# Substitutions in an antibody against a DUF4318 protein

The target was a DUF4318 domain-containing protein from Eubacteriales.

Target sequence: MFKKAFWVPYDESDTYPTVAKAHQAISKYCEENGYPYSFNGDDEVAINGKLYEIYRGYESGSRGNYGIKCREK

Starting antibody Fv, numbered sequentially along each chain: VH: QVQLVQSGAEVKKPGSSVKVSCKASGYTFSSYTMSWVRQAPGQGLEWMGRIITINGFTNYAQKFQGRVTITADKSTSTAYMELSSLRSEDTAVYYCARDLEELGIFDDLEYWGQGTTVTVSS VL: QSVLTQPPSASGTPGQRVTISCSGSSSVMDGYGVNWYQQLPGTAPKLLIYDNNERPRGVPDRFSGSKSGTSASLAISGLQSEDEADYYCAATDFRTRSLVFGGGIKLTVL

Here is the predicted structure of the unmutated complex.
Amino acid sequence: MFKKAFWVPYDESDTYPTVAKAHQAISKYCEENGYPYSFNGDDEVAINGKLYEIYRGYESGSRGNYGIKCREK
Amino acid sequence: QVQLVQSGAEVKKPGSSVKVSCKASGYTFSSYTMSWVRQAPGQGLEWMGRIITINGFTNYAQKFQGRVTITADKSTSTAYMELSSLRSEDTAVYYCARDLEELGIFDDLEYWGQGTTVTVSS
Amino acid sequence: QSVLTQPPSASGTPGQRVTISCSGSSSVMDGYGVNWYQQLPGTAPKLLIYDNNERPRGVPDRFSGSKSGTSASLAISGLQSEDEADYYCAATDFRTRSLVFGGGIKLTVL
């Protein structure tokens, strides 16, 4: 299976997401969707029983904004 | 094989409620999200909500918030959708649909029930 | 107006390649992948494409998907009379967490 990813809602799109801001945004997303979650250090999170790697940064192309992406590991 | 078998057609009066069932077989029911989608005659598809069957958490489309209740019974592998305060505009075919991936979060609706026609008329 | 915009109809002849389009806002198009559903008359929808370009098992490779910016496309090559159906794009809006369907496009095979 290929590794799916999604962008986490992040309203401060002109601000680089710190670890704290990324964890806060991911926590809000999971709580609002009812997904159980737990963080494993700065850059890894379990969501709904699956592991995701956390990317924080700028995405060139159609988004052109700072954001937070979770990719299945 | 995966099957989703829905309850039969319903004719309802305005102001009443309808509860449609969706019995699942051929997979681990509690491991997959179930969505409900409706389609009015001659119209497009409209998502109503989902249930994360592992913990019973629901998300509803804003349009249906307050009128729709989605539940699941793990012991019978059956999901339910109840729509209250029915109006003529709620006349539609109602589908249950299962997510593609075990423990998935992406709303890829791979398996669909056969549909349940609900007609709301006086 | 639908959050995902599709043309209302398209047509082609057997053996032709047809491409149908879908566009929407960044919150719908860029959060999760875009899916495509086929609905034959009188039947439930069938998932043809998920995550922009992935095919579930049993979907022929003459169906292909792509996405560029806020626009997504479904291509059907070797068009067959059985392909006459309604086609819907779909995506989850990551701000509202709602699954959104396009208005649908009726494909006629002439």
């Amino acid at each position: 299976m290929f590794k799916k990813a999604f962008w986490v809602p992040y309203d401060e799109s002109d601000t680089y997401p710190t670890v704290a801001k990324a964890h806060q945004a991911i926590s809000k997303y999971c709580e609002e969707n009812g997904y159980p979650y737990s963080f494993n250090g700065d850059d890894e999170v379990a969501i709904n029983g699956k592991l995701y790697e956390i990317y924080r940064g700028y995405e060139s192309g159609s988004r052109g904004n700072y954001g937070i992406k979770c990719r299945e590991k | 094989q995966v099957q989703l078998v829905q309850s039969g057609a319903e004719v309802k009066k305005p102001g009443s409620s309808v509860k449609v069932s969706c019995k699942a077989s051929g997979y681990t029911f509690s491991s997959y999200t179930m969505s409900w989608v409706r389609q009015a005659p001659g119209q497009g598809l409209e998502w109503m909500g989902r249930i994360i069957t592992i913990n019973g958490f629901t998300n509803y489309a804003q349009k249906f918030q307050g009128r729709v209740t989605i539940t699941a019974d793990k012991s019978t592998s059956t999901a339910y959708m109840e729509l209250s305060s029915l109006r003529s505009e709620d006349t539609a075919v109602y589908y249950c649909a299962r997510d593609l991936e075990e423990l998935g979060i992406f709303d890829d609706l791979e398996y669909w029930g056969q549909g349940t026609t609900v007609t709301v008329s006086s | 107006q639908s959050v995902l915009t599709q043309p209302p109809s398209a047509s082609g002849t057997p053996g032709q390649r047809v491409t149908i389009s879908c566009s929407g806002s960044s919150s719908v198009m860029d959060g999760y992948g875009v899916n495509w559903y086929q609905q034959l008359p009188g039947t439930a929808p069938k998932l043809l494409i998920y995550d922009n370009n992935e095919r579930p098992r049993g979907v022929p490779d003459r169906f292909s998907g792509s996405k560029s910016g806020t626009s997504a496309s479904l291509a059907i090559s070797g068009l067959q009379s059985e392909d006459e159906a309604d086609y819907y794009c779909a995506a989850t809006d990551f701000r509202t967490r709602s699954l959104v369907f396009g208005g649908g496009i009726k494909l006629t095979v002439l």

Every structure and binding outcome here came from a computed prediction, and none was measured.

## Round 1: Heavy-chain I to H at position 52; light-chain D to Y at 30 and R to V at 97

With these substitutions installed, the antibody was predicted to be an inferior binder, so the starting design remained the parent sequence. In the parent, heavy-chain I52 rested against target G34 and Y35, and light-chain D30 hydrogen-bonded to target S62. Light-chain R97 lay along target Y29 and N33 and formed a salt bridge with target E32. Valine could not supply that charge, but the variant had no reliable placement to show which change mattered.

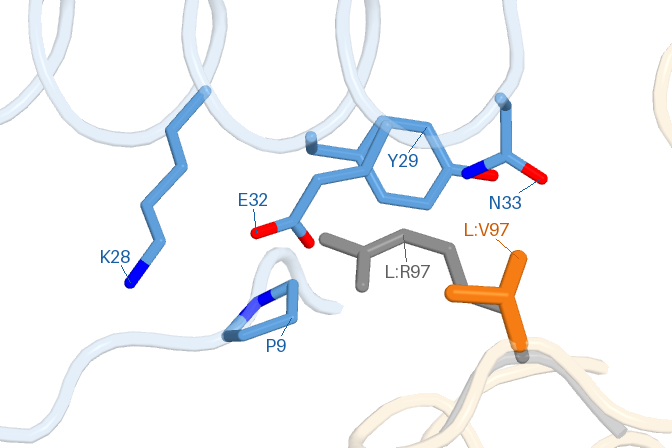
Light-chain R to V at position 97, with the old side chain gray, the new one orange and target residues, including Y29, E32 and N33, blue. Each close-up shows one of several predicted models, with close polar atoms joined by dashes; the text follows the consensus of the predictions, so the two can differ.

## Round 2: Heavy-chain L to I at position 103 and G to K at 104

When this pair went in, predicted affinity fell sharply. Heavy-chain L103 had touched target G49 and hydrogen-bonded through its backbone to target N48, which heavy-chain G104 only grazed. Branching near the backbone and losing a flexible glycine may have distorted the loop, although no dependable structure emerged to check this.

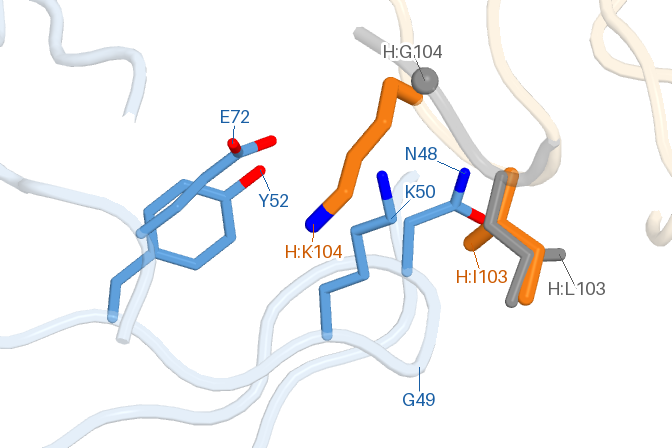
Heavy-chain L to I at position 103 and G to K at 104, overlaid on the parent's pose near target N48, G49 and K50.

## Round 3: Heavy-chain I to T at position 105; light-chain D to N at 30, F to Y at 94 and R to N at 97

The antibody bearing these changes was predicted to engage the target far less tightly than the parent sequence did. Heavy-chain I105 had nestled against target F6, Y35 and N48, and light-chain F94 against target P9. Polar threonine may have suited that largely aromatic patch around F6 poorly, but the variant's position was uncertain and no substitution was tested alone.

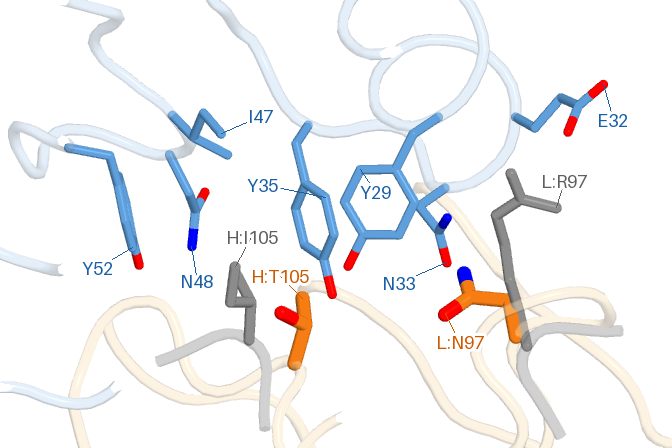
Heavy-chain I to T at position 105 and light-chain R to N at 97, overlaid on the parent's pose near target Y29, Y35 and N48.

## Round 4: Heavy-chain R to K at position 50; light-chain Y to L at 32

What this variant did to predicted binding was essentially nothing, and it was not carried forward. Heavy-chain R50 had only brushed target N33, whereas the lysine hydrogen-bonded to target Y35. Light-chain L32 kept the tyrosine's contact with target F6 but lost its packing and hydrogen bond with target Y29. Gain and loss may have cancelled, or both may have been minor.

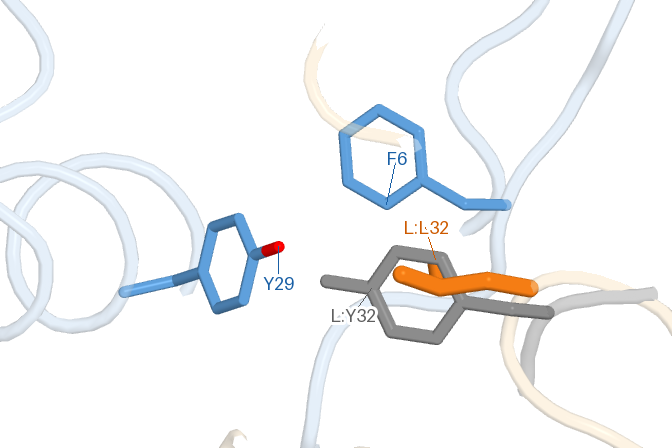
Light-chain Y to L at position 32, beside target F6 and Y29.

## Round 5: Heavy-chain G to R at position 104; light-chain R to K at 97

According to the prediction, these substitutions made the antibody much worse at holding the target. No trustworthy complex emerged. Lysine preserved the charge that light-chain R97 had offered target E32, which cast more suspicion on the heavy-chain change. As in round 2, a long, positive side chain may have fitted badly where glycine had sat by target N48.

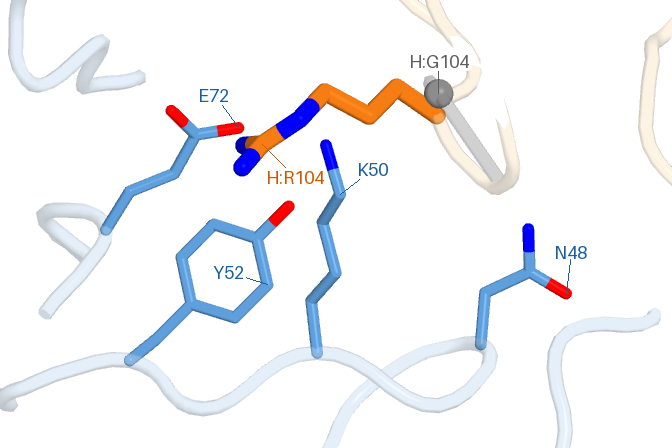
Heavy-chain G to R at position 104, overlaid on the parent's pose near target N48, K50 and Y52.

## Round 6: Heavy-chain F to R at position 106; light-chain R to T at 97

With this pair installed, the antibody was a far inferior binder in the prediction. Heavy-chain F106 had leaned on target K4 and F6, so arginine would have put a positive charge near a lysine, while threonine could not keep the light-chain salt bridge to target E32. Either might have hurt, but the modelled complex was too uncertain to tell.

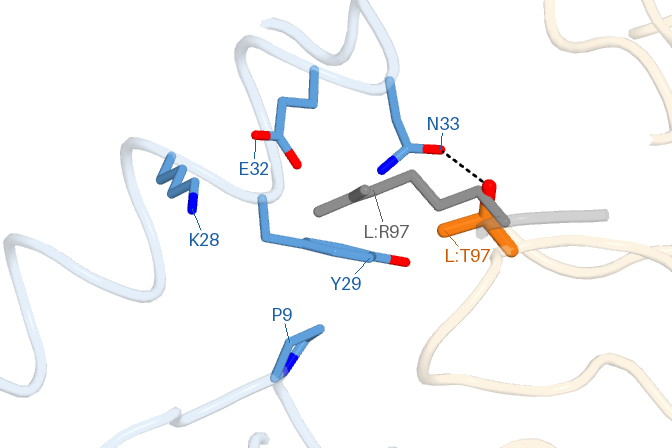
Light-chain R to T at position 97, near target Y29, E32 and N33.

## Round 7: Heavy-chain F to H at positions 57 and 106

When both histidines went in, computed affinity fell. Heavy-chain H57 still lay against target N33 and G34 and hydrogen-bonded to the backbone of target E32. Heavy-chain H106 stayed on target K4 but traded contact with target F6 for a hydrogen bond to the backbone of target A5. Elsewhere, light-chain R95 lost its salt bridge to target D11. The new polar contacts apparently did not repay the losses, and the starting design remained the parent.

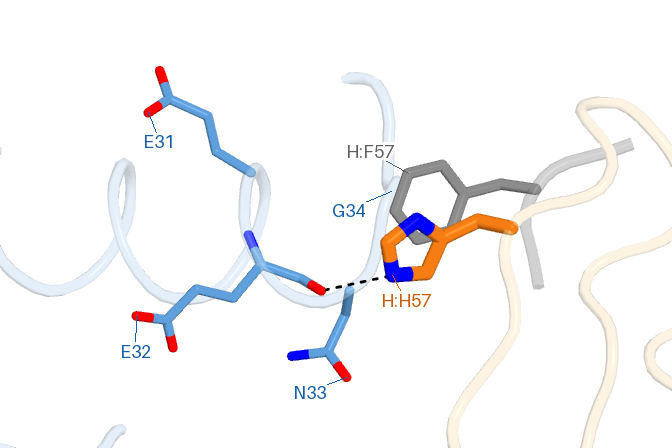
Heavy-chain F to H at position 57, beside target E32, N33 and G34.

## Round 8: Heavy-chain I to S at position 54; light-chain Y to I at 32

The antibody bearing this pair was predicted to engage the target more tightly than the parent sequence, and replaced it. Heavy-chain I54 had scarcely reached target N48, and serine made no lasting contact. Light-chain I32 kept hold of target F6 but let go of target Y29. The backbone bond from heavy-chain L103 to target N48 also disappeared, as did packing of light-chain Y50 and E54 on target F2. These losses did not explain the improvement.

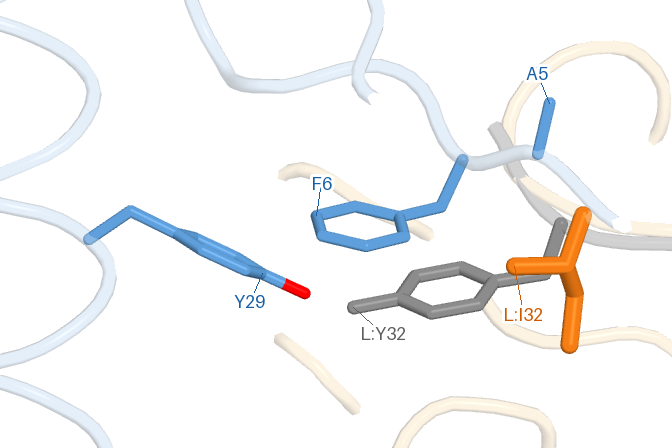
Light-chain Y to I at position 32, beside target A5, F6 and Y29.

## Round 9: Light-chain I to F at position 32, F to M at 94 and R to L at 97

This variant improved predicted binding and became the parent sequence. Light-chain F32 reached target Y29 as well as F6, while light-chain M94 kept target P9 but gave up W7 and V8. Light-chain L97 lay against target Y29 and E32, dropping the hydrogen bond that arginine had by then made to target Y35. Heavy-chain L103 also regained its backbone bond to target N48. Nonpolar cover around target Y29 plausibly helped, though the credit belonged to the whole set.

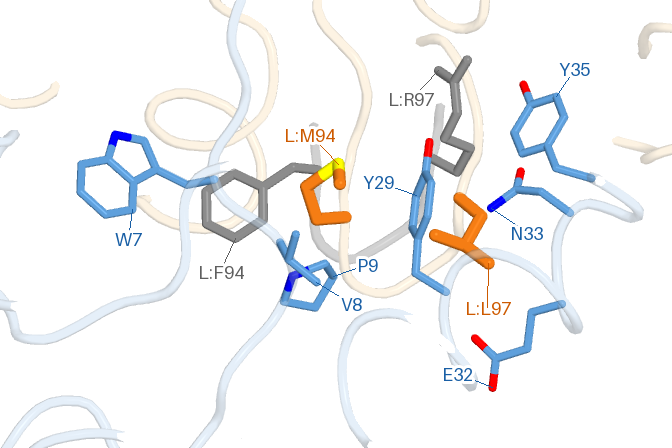
Light-chain R to L at position 97 and F to M at 94, near target P9, Y29 and E32.

## Round 10: Heavy-chain I to L at position 105 and F to E at 106; light-chain V to I at 28 and L to P at 97

According to the prediction, this set made the antibody worse at holding the target. Heavy-chain L105 kept isoleucine's partners and added a backbone hydrogen bond to target Y35. Heavy-chain E106 formed a salt bridge with target K4 but left target F6. Light-chain P97 touched target N33 instead of Y29 and E32, light-chain F32 also lost target Y29, and light-chain position 28 still made no steady contact. Lost packing on aromatic rings may have outweighed the gains.

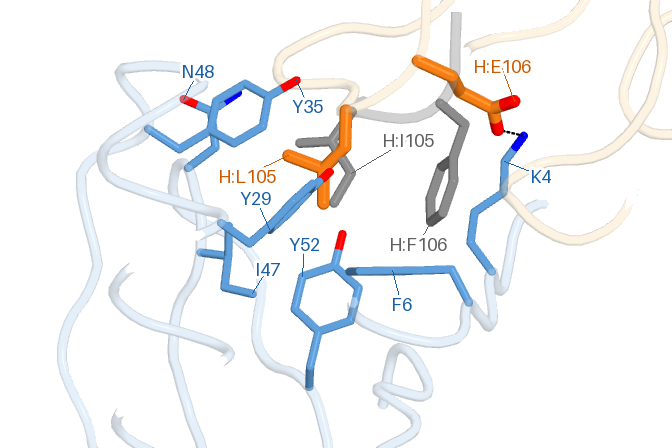
Heavy-chain I to L at position 105 and F to E at 106, near target K4, F6 and Y35.

## Round 11: Heavy-chain I to N at position 52 and E to D at 101; light-chain D to F at 30 and E to L at 54

With these substitutions installed, the antibody was predicted to be a superior binder, and it became the parent sequence. Heavy-chain N52 exchanged packing on target G34 and Y35 for a hydrogen bond to target N48. The shorter acid at heavy-chain position 101 switched its salt bridge from target K50 to K4, though it remained near the like-charged target E72.

Light-chain F30 lost aspartate's hydrogen bond to target S62 and only skimmed target W7 and E59, while light-chain F32 slipped off target Y29. Light-chain L54 stayed on target F2, a ring that probably suited leucine better than glutamate. The individual contributions could not be separated.

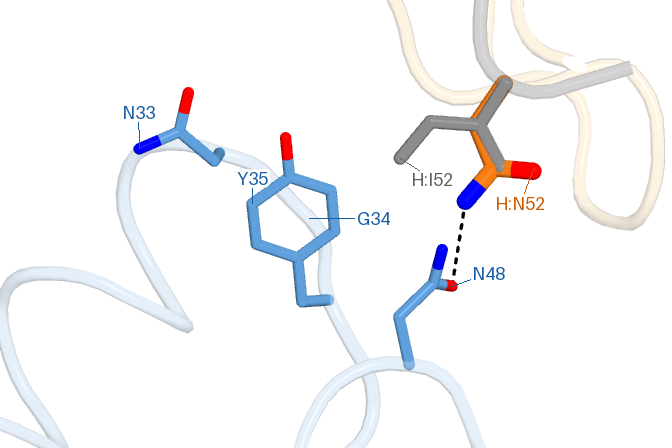
Heavy-chain I to N at position 52, near target G34, Y35 and N48.

## Round 12: Heavy-chain F to W at position 57 and N to E at 59; light-chain Y to H at 50 and L to M at 54

When these went in, predicted affinity dropped steeply. Heavy-chain F57 had covered target E32 through G34, and heavy-chain N59 had hydrogen-bonded to the backbone of target E32. Light-chain Y50 and L54 had met target K4 and F2, respectively. Tryptophan may have been too bulky, or glutamate repelled by target E32, but there was no credible pose to inspect.

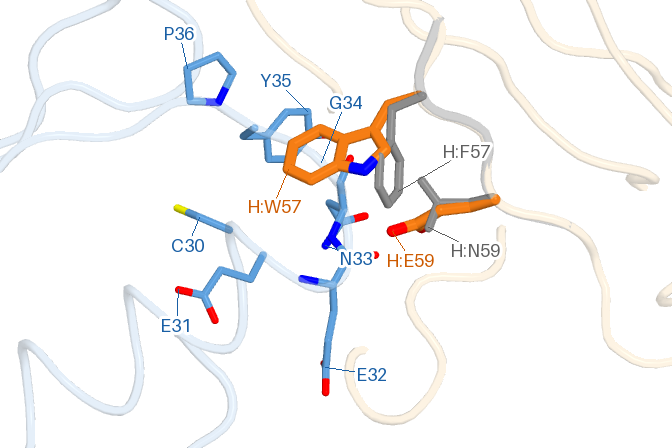
Heavy-chain F to W at position 57 and N to E at 59, overlaid on the parent's pose near target E32, N33 and G34.

## Round 13: Heavy-chain L to I at position 103; light-chain L to P at 97

The antibody bearing this pair was expected to engage the target less tightly than the parent sequence did. Heavy-chain I103 preserved leucine's contacts, but heavy-chain N52 and I105 lost target N48, and heavy-chain E102 lost its backbone bond to target K50. Light-chain P97 again swapped target Y29 and E32 for N33. Either disturbance could have been responsible, despite a salt bridge gained between light-chain R95 and target D11.

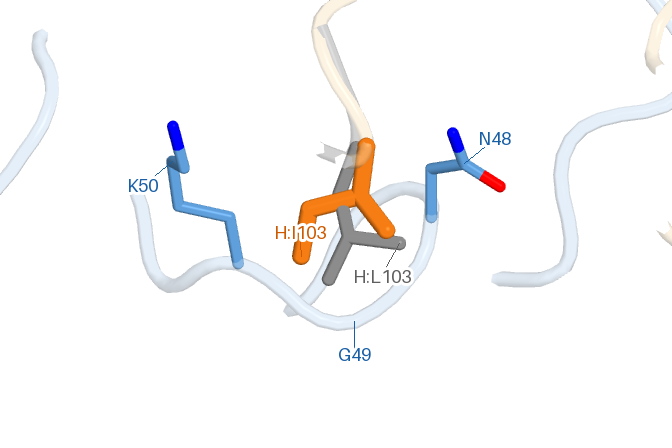
Heavy-chain L to I at position 103, beside target N48, G49 and K50.

## Round 14: Heavy-chain L to F at position 103 and F to L at 106; light-chain D to S at 51

This variant greatly reduced predicted binding relative to the parent sequence. Heavy-chain L103 had fitted against target G49 and K50, heavy-chain F106 against target K4 and F6, and light-chain D51 against target K4. The heavy-chain swap preserved overall hydrophobicity, so shape or the lost light-chain acid may have mattered. Without a convincing bound structure, the cause stayed open.

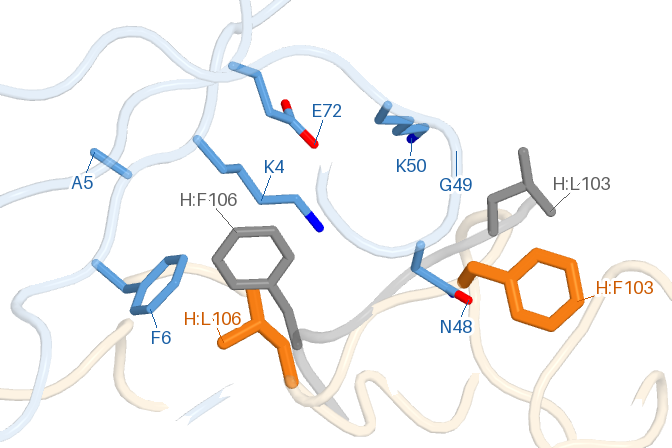
Heavy-chain F to L at position 106 and L to F at 103, overlaid on the parent's pose near target K4, F6 and K50.

## Round 15: Heavy-chain L to R at position 103, I to V at 105 and F to Y at 106; light-chain F to H at 30

According to the prediction, these changes left the antibody worse at holding the target. New hydrogen bonds joined heavy-chain R103 to the backbone of target G49, heavy-chain Y106 to target E72, and light-chain H30 to target E59. However, the smaller heavy-chain V105 kept only target F6 and Y35, losing I47, N48 and Y52. Filling that hollow may have been worth more than polar bonds, which compete with water.

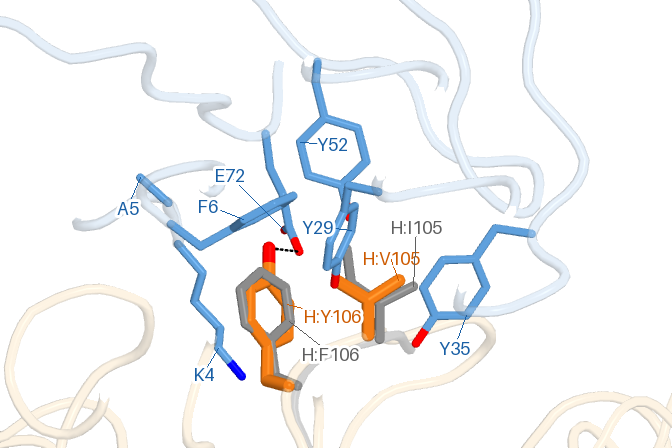
Heavy-chain I to V at position 105 and F to Y at 106, near target F6, Y35, Y52 and E72.

## Round 16: Heavy-chain F to H at position 57 and F to D at 106; light-chain F to G at 30 and F to Y at 32

With this set installed, the antibody was modelled as a far inferior binder, and the parent sequence stood. Heavy-chain F106 and light-chain F32 had both pressed on target F6, and heavy-chain F57 on target E32 through G34, while light-chain F30 had made little contact. Stripping away so much nonpolar surface probably hurt, though the variant could not be placed reliably.

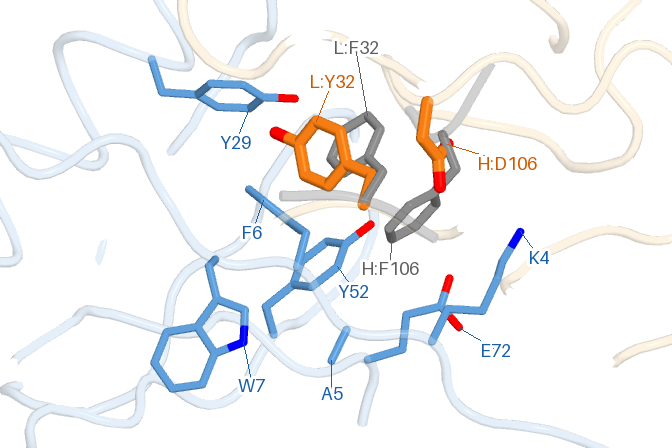
Light-chain F to Y at position 32 and heavy-chain F to D at 106, overlaid on the parent's pose near target K4, F6 and Y29.

## The resulting design

The best design came from round 11 and carried the changes accumulated in rounds 8, 9 and 11. It was predicted to bind far better than the start, with moderate confidence in its modelled interface.

Final sequence: VH: QVQLVQSGAEVKKPGSSVKVSCKASGYTFSSYTMSWVRQAPGQGLEWMGRINTSNGFTNYAQKFQGRVTITADKSTSTAYMELSSLRSEDTAVYYCARDLDELGIFDDLEYWGQGTTVTVSS VL: QSVLTQPPSASGTPGQRVTISCSGSSSVMFGFGVNWYQQLPGTAPKLLIYDNNLRPRGVPDRFSGSKSGTSASLAISGLQSEDEADYYCAATDMRTLSLVFGGGIKLTVL

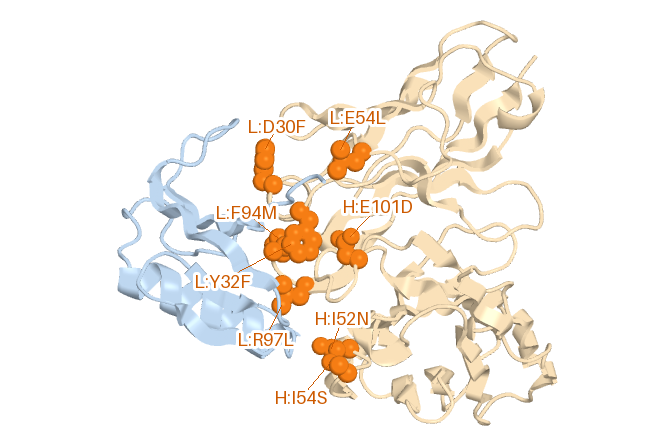
The whole final complex, with the target pale blue, the antibody pale orange and side chains that differ from the start as orange spheres.

## What this target wants from a binder

The predictions favored a closely fitting, nonpolar stretch in the third heavy-chain loop: L103 along target N48 through K50, glycine at 104, I105 among target F6, Y35, I47 and Y52, and F106 against target K4 and F6. Around it, they favored acids at heavy-chain 101 and 108 facing target K4, phenylalanine at heavy-chain 57 over target E32 through G34, and hydrogen-bonding asparagines at heavy-chain 52, 55 and 59.

On the light chain, they favored nonpolar side chains: F32 on target F6, L54 on target F2, and M94 and L97 around target Y29. Light-chain G31 added a backbone hydrogen bond to target W7.

The predictions argued against long, positive residues at heavy-chain 104, proline at light-chain 97, and trading packing for extra polar contacts. Every variant that altered heavy-chain 57 or 103 through 106 fared worse. Because substitutions always came in groups, each of these preferences remains an inference.